User: The target is a VRR-NUC domain-containing protein from the Terrabacteria group.

Target sequence: MTLLEKEIEAMLRRHVHAMGGLFYKFVSPGNNGVPDRIAVLPGGRIWFIELKSDTGTPAALQEWQVEQLRKRGANAVFIQGKQEAIDWCVAHGIEWDQVKKAREEEGGDAR

Starting nanobody, numbered sequentially along the chain: QVQLVESGGGSVQAGGSLRLSCAASGTIFLILTMGWFRQAPGKEREGVAALFTDNGRTYYADSVKGRFTVSLDNAKNTVYLQMNSLKPEDTALYYCAASKRFITRFRDEERYDYWGQGTQVTVSA

Backbone model:
């Protein structure tokens, strides 16, 4: 099943909030392709997030902007689809029902 | 572009240890996941271990958990695979791989963007 970008965003927001973080839309007028979400995690860790549905296609400019942020040492990530959103949450110790359930149902792998 | 070069392979008797190295060069600031894979003759390539470069979090296949350790040396841009208590079943060509994404299903080799050439590990009984 393919999720809409707004559904993936709602899942991310809910889990970021559950761990005590903040999740915002981000707009940088005049700067095309800049990531359109920011997650602020406990400890002051800030992530710039470009979010796409499972069927979304990254624009070259969006990829370039994430690369520019990463090159300067900023936390920036391109998240396409539900699994990549789960991957990002697991990487940062965020627990949510869908992440825990997905890990249990797939067996074997540490996630 | 990212280039990965493995080293440290060789022959060892069962119970022995080896440390593999994966030196990364190029646009390495893009890499978020480093993984180790292996392929024994006549078998499919399988994921062994993975590490996230931003926080050092690691993952292991059940068959190597407790025996293998993956680590990152940021100063040298090198990922290591310390292999202890080696068994004949660990005999394989070992590959380093890297992704621009976070990958918790670290066995999904299609999600890795860059691959090394491999280094041979042979464990004799």
């Amino acid at each position: 099943m393919t999720l809409l970008e707004k559904e993936i965003e709602a899942m991310l927001r809910r889990h970021v909030h559950a761990m005590g973080g903040l999740f915002y839309k981000f707009v940088s007028p005049g700067n095309n392709g800049v990531p359109d979400r920011i997650a602020v995690l406990p400890g002051g860790r800030i992530w710039f997030i470009e979010l796409k549905s499972d069927t979304g296609t990254p624009a070259a400019l969006q990829e370039w902007q994430v690369e520019q942020l990463r090159k300067r040492g900023a936390n920036a990530v391109f998240i396409q689809g539900k699994q990549e959103a789960i991957d990002w949450c697991v990487a940062h110790g965020i627990e949510w029902d869908q992440v825990k359930k997905a890990r249990e149902e797939e067996g074997g792998d540490a996630r | 572009q990212v280039q990965l070069v493995e080293s440290g392979g060789g022959s060892v008797q069962a119970g022995g240890s080896l440390r593999l190295s994966c030196a990364a060069s190029g646009t390495i600031f893009l890499i978020l996941t480093m993984g180790w894979f292996r392929q024994a003759p006549g078998k499919e390539r399988e994921g062994v271990a993975a590490l996230f470069t931003d926080n050092g979090r690691t993952y292991y296949a059940d068959s190597v958990k407790g025996r293998f350790t993956v680590s990152l040396d940021n100063a040298k841009n090198t990922v290591y695979l310390q292999m202890n208590s080696l068994k004949p079943e660990d005999t394989a060509l070992y590959y380093c791989a890297a992704s621009k994404r976070f990958i918790t299903r670290f066995r999904d080799e299609e999600r890795y963007d860059y691959w090394g050439q491999g280094t041979q590990v042979t464990v004799s009984a």

Reply: All structures and effects here come from computational prediction, and none is confirmed by experiment.

User: What do D54A, R101F, F102L and I103K do to the binder?

Reply: Asp54 touches target Trp47 and hydrogen-bonds to His92, Arg101 forms a salt bridge with target Glu84, and Ile103 grazes target Asp87. Phe102 nestles against target Trp47, Val77, Asp87, Trp88, Ala91 and His92. Predicted affinity is much lower, with no reliable pose. Losing two polar links while shrinking a central hydrophobic side chain may be too much.

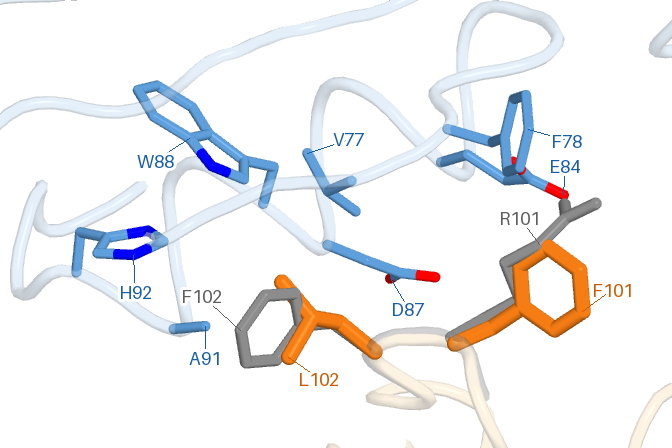
F102L and R101F near target Glu84, Trp88 and His92, with old side chains gray, new ones orange and target residues blue. Throughout, dashed lines are the polar contacts of just the one model drawn; some don't hold up in repeat predictions, and the text doesn't count them.

User: What about F52L, D54N, N55S and F102Y?

Reply: Besides Asp54 and Phe102, this alters Phe52, which rests on target Ala91, and Asn55, which hydrogen-bonds to that alanine's backbone. The variant ranks lower. Leu52 and Ser55 keep those contacts, but Asn54 and Tyr102 both lose target His92, a possible cause. Binder Arg101 gains a hydrogen bond to target Gln80, while binder Arg111 loses its salt bridge to target Asp87.

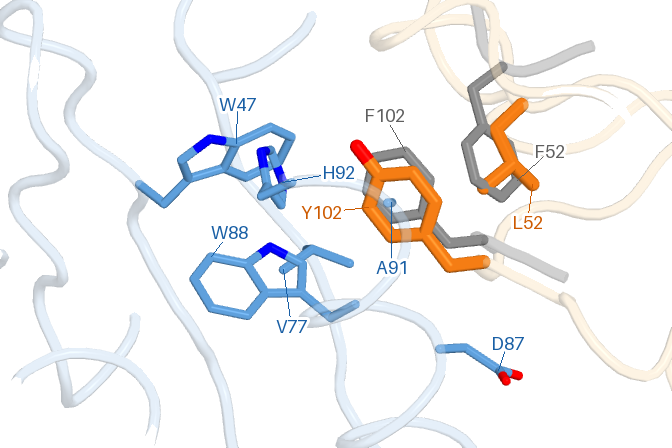
F102Y and F52L beside target Trp47, Trp88, Ala91 and His92.

User: And L30F, F52L, Y59F and R107Y?

Reply: Leu30 leans on target Glu67, Phe52 on Ala91, and Tyr59 just reaches Val90; binder Arg107 has no consistent partner. These changes are expected to hurt. The model cannot place the variant confidently, so contacts offer no explanation.

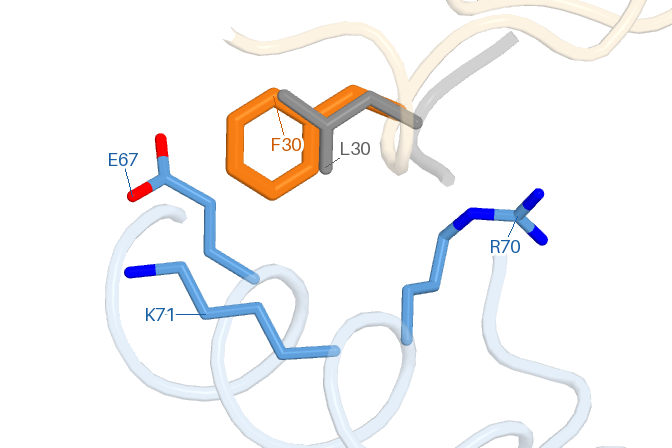
L30F near target Glu67, Arg70 and Lys71.

User: How do I31E, D54Q, R57T and I103A fare?

Reply: Ile31 and Ile103 skim target Arg70 and Asp87, while Asp54 and Arg57 hydrogen-bond to target His92 and the Val90 backbone. The predicted effect is strongly negative, and the pose is uncertain. The isoleucines might support their loops' shapes, but no change is isolated.

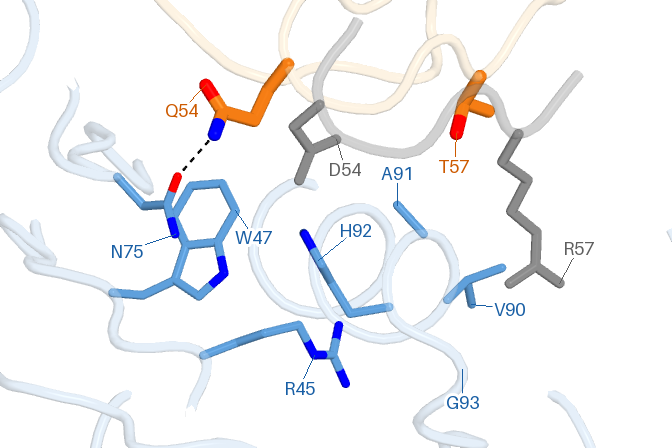
D54Q and R57T near target Trp47, Val90 and His92.

User: Suppose the changes are L32V, R101I, T104E and R107I.

Reply: Leu32 lies against target Arg70, Arg101 pairs with Glu84, and Thr104 hydrogen-bonds to Asp87 while touching Val90. Binder Arg107 makes no lasting contact. By the model, this variant is far less likely to bind, and no clear pose emerges. Removing a positive charge and adding a negative one beside two target carboxylates is plausibly unfavorable.

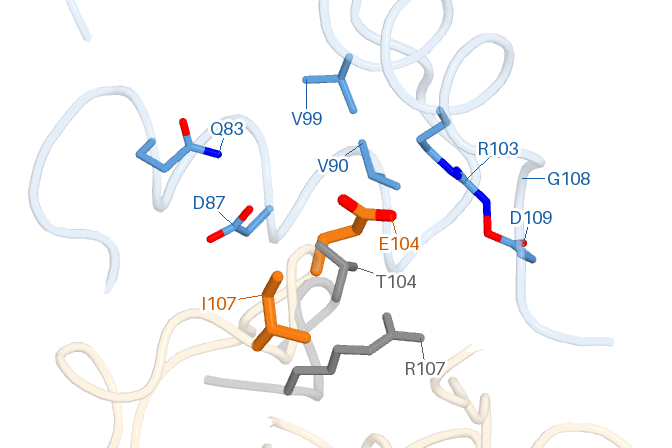
T104E and R107I with target Gln83, Asp87 and Val90.

User: What happens with N55S, F102R, R105Y and R111S?

Reply: Asn55 bonds to the target's Ala91 backbone, Phe102 occupies the patch around Trp88, Arg105 brushes Gln83, and Arg111 pairs with Asp87. The variant ranks far lower, without a dependable pose. A charged arginine probably suits that largely hydrophobic patch poorly, and serine cannot form the salt bridge.

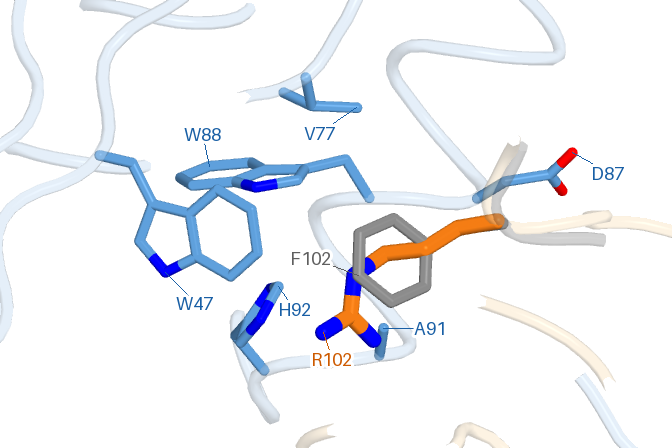
F102R near target Trp47, Val77 and Trp88, with the variant laid onto the parent's pose.

User: What about F29L, L30S, L32I and R101I?

Reply: Phe29 lies against target Arg70 and Lys71, and its backbone hydrogen-bonds to Arg70. Leu30, Leu32 and Arg101 meet target Glu67, Arg70 and Glu84, respectively. Predicted affinity is much lower, and the binder's placement is unresolved. Reduced packing by the first binding loop, CDR1, could compound the lost salt bridge.

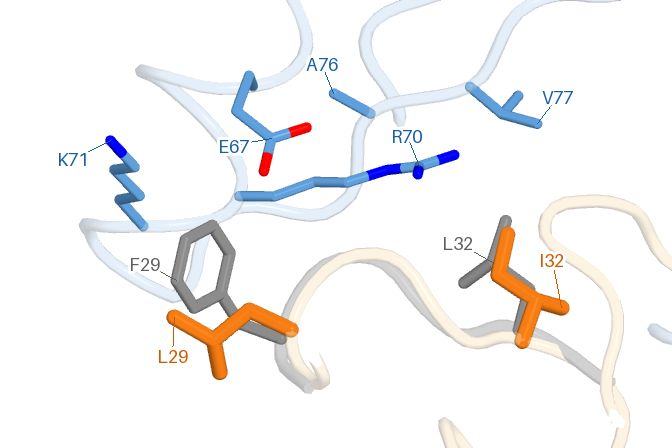
F29L and L32I near target Arg70, Lys71 and Val77.

User: And F29L with D54L, F106Y and R111S?

Reply: Phe29 covers target Arg70 and Lys71, Asp54 bonds to His92, and Arg111 pairs with Asp87; binder Phe106 has no regular contact. The set is expected to hurt badly. No trustworthy pose results, perhaps because three separate attachment points are disturbed together.

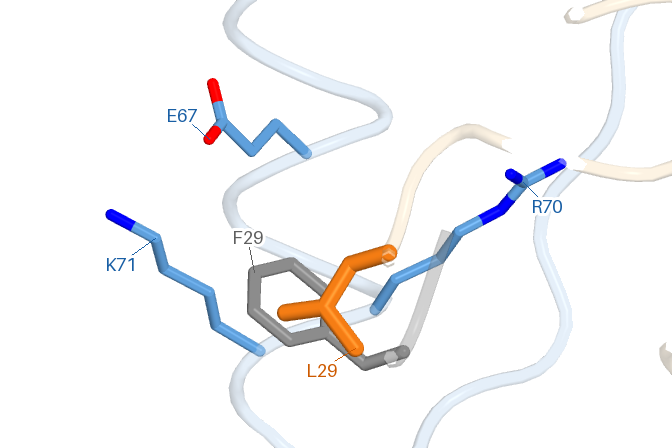
F29L beside target Glu67, Arg70 and Lys71.

User: How about F52I, R57H, T104S and R111K?

Reply: Phe52 touches target Ala91, Arg57 bonds to the Val90 backbone, and Thr104 and Arg111 both engage Asp87. Predicted affinity is about the same, so the parent sequence stays. Ile52 still meets Ala91, and Ser104 bonds to Asp87 through both side chain and backbone. His57 only grazes Ala91, and Lys111 finds no steady partner. The arginines' original bonds may be dispensable, or their loss offset.

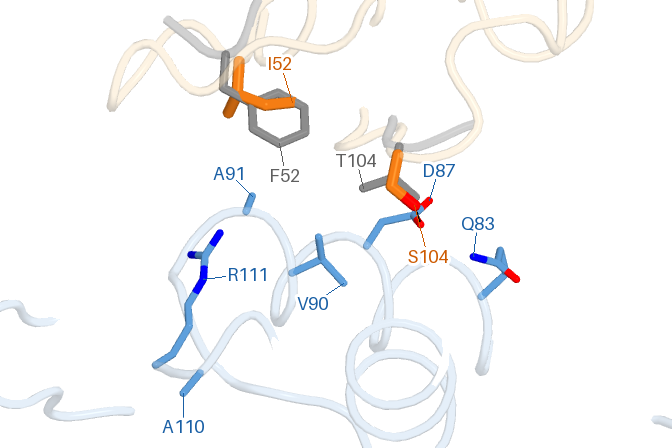
T104S and F52I near target Asp87, Val90 and Ala91.

User: What do F102Y and R111E do?

Reply: Phe102 sits against the target's Trp88 patch, and Arg111 bridges to its Asp87. The predicted effect is negative, with no settled pose. Glutamate could repel Asp87, and tyrosine's hydroxyl may fit the patch poorly.

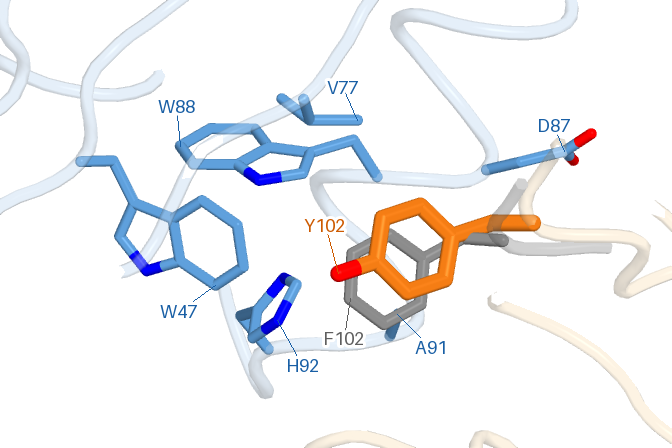
F102Y among target Trp47, Val77, Trp88 and His92.

User: And F29L with F102D?

Reply: These rings contact the target's Arg70 and Lys71 and its Trp88 patch, respectively. The variant is much less likely to bind, by the model, and its pose is unreliable. Aspartate would put a negative charge among hydrophobic groups and near target Asp87, probably a costly substitution.

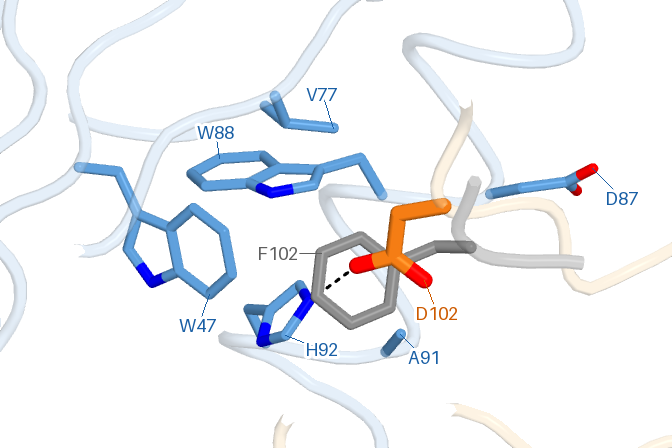
F102D near target Asp87, Trp88 and Ala91.

User: What if F102R accompanies R111E?

Reply: Again the old residues meet the target's Trp88 patch and Asp87. This pair ranks far lower and yields no confident placement. Tyrosine with the same R111E does less predicted harm, suggesting that position 102 tolerates an aromatic ring better than a charge.

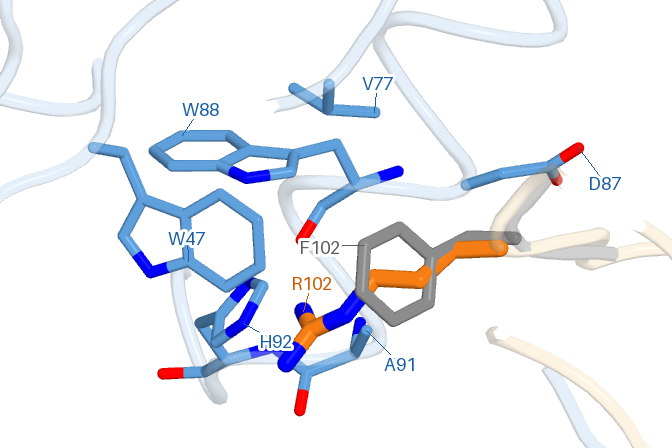
F102R beside target Trp47, Asp87 and Trp88, with the variant superimposed on the parent's pose.

User: How do L30H and K100R fare?

Reply: Leu30 touches target Glu67, while binder Lys100 has no stable contact. Predicted affinity is lower, and the pose is doubtful. Leucine may fit here better than a ring, though the change at 100 could matter indirectly.

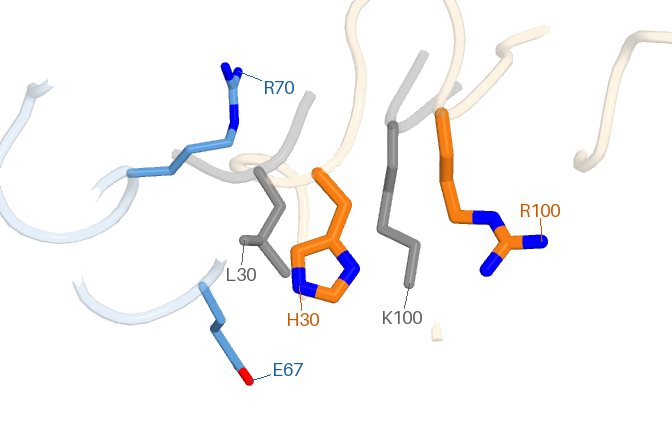
L30H near target Glu67 and Arg70.

User: What about F29I and F102P?

Reply: Phe29 rests along target Arg70 and Lys71, and Phe102 against the Trp88 patch. The predicted effect is sharply negative, leaving no credible pose. Both aromatic surfaces disappear, and proline may also distort the third binding loop, CDR3.

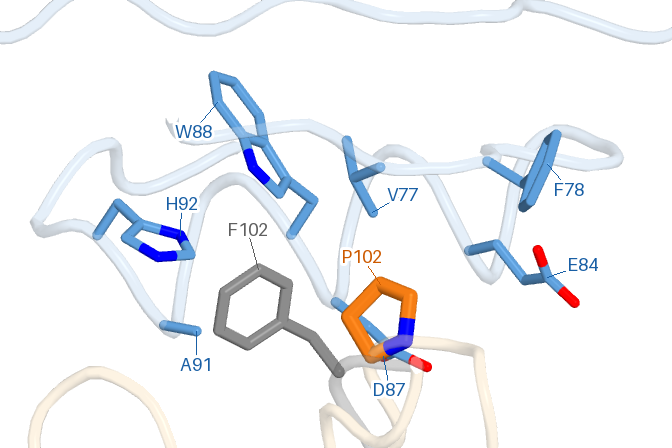
F102P near target Val77, Trp88 and His92.

User: And T104R with R105D?

Reply: Thr104 contacts target Asp87 and Val90, and Arg105 lightly touches Gln83. The pair is expected to hurt, with the pose left uncertain. Arginine might be awkward at 104, or aspartate unwelcome near this acidic target helix.

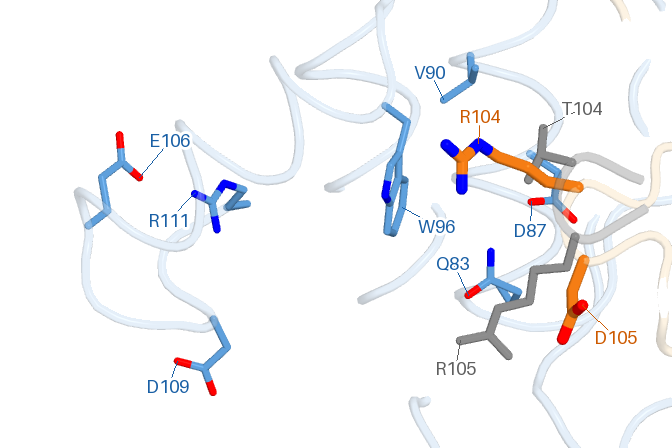
T104R and R105D near target Gln83, Asp87 and Val90.

User: What happens with R57Y and R111K?

Reply: Arg57 hydrogen-bonds to the target's Val90 backbone, and Arg111 pairs with its Asp87. Predicted affinity is much higher, and this becomes the parent sequence. Tyr57 makes no consistent contact, while Lys111 packs against target Glu84 and forms a salt bridge with it. Binder Asp108 also comes near target Asp87, a potential repulsion. The new bridge may help, but R111K also appears in the variant with no net effect, so the contacts only partly explain the gain.

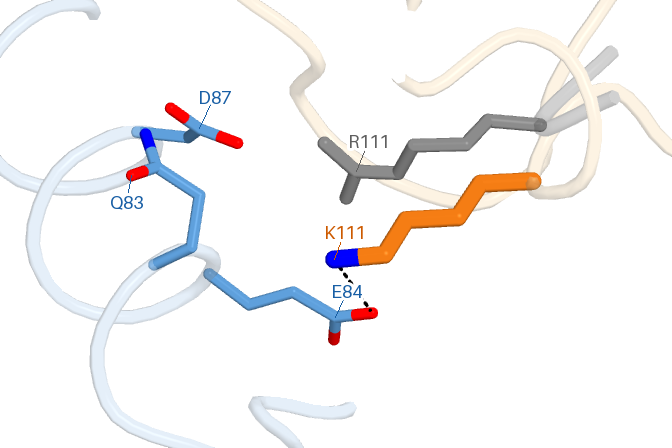
R111K near target Gln83, Glu84 and Asp87.

User: How about L32I, D54E, T58A and T104L?

Reply: In the new parent, Leu32 touches target Arg70 and Val77, Asp54 only grazes Trp47 and His92, and Thr104 bonds to Asp87 and touches Val90. Binder Thr58 has no steady partner. The variant ranks higher and is carried forward. Ile32 keeps leucine's contacts, and Ala58 adds none. Glu54 packs against target Trp47 and His92 and hydrogen-bonds to the histidine, probably through its longer reach. Leu104 touches target Asp87 and Val90 and bonds to Asp87 through its backbone, so a hydroxyl seems unnecessary. No single change can be credited.

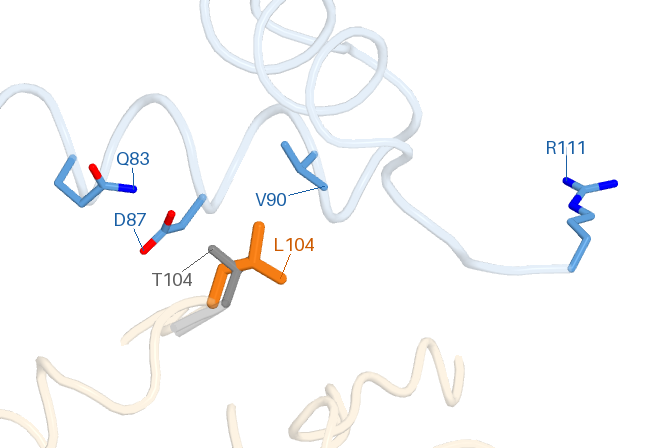
T104L beside target Gln83, Asp87 and Val90.

User: Which design comes out best, and what does this target want?

Reply: The best carries L32I, D54E, R57Y, T58A, T104L and R111K. It ranks far above the start and has a confidently predicted interface.

Final sequence: QVQLVESGGGSVQAGGSLRLSCAASGTIFLIITMGWFRQAPGKEREGVAALFTENGYAYYADSVKGRFTVSLDNAKNTVYLQMNSLKPEDTALYYCAASKRFILRFRDEEKYDYWGQGTQVTVSA

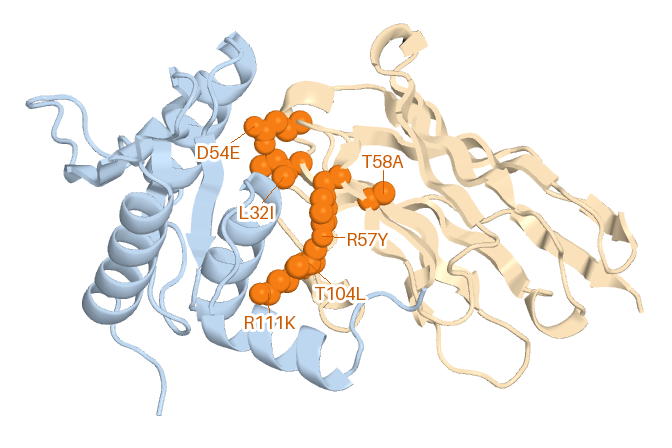
The whole final complex, with the target pale blue, the binder pale orange and the changed side chains as orange spheres.

The predictions favor phenylalanine at binder position 102, against the target patch around Trp47, Val77 and Trp88. They also favor Phe29, Leu30 and a branched hydrophobic residue at 32 along the target's Glu67, Arg70 and Lys71. Every variant replacing Phe29, Leu30 or Phe102 ranks lower, though always alongside other changes.

Toward the acidic target helix, the model prefers positive side chains: binder Arg101 and Lys111 pair with Glu84, and Arg105 hydrogen-bonds to neighboring Gln83. Position 104 accepts uncharged threonine, serine or leucine beside target Asp87. Around target Ala91 and His92, the favored arrangement is a hydrophobic residue at binder position 52, an acidic one at 54 and a hydrogen-bond donor at 55.

The predictions argue against charge or proline at 102, charge at 104, and removing the positive charge at 101 or 111.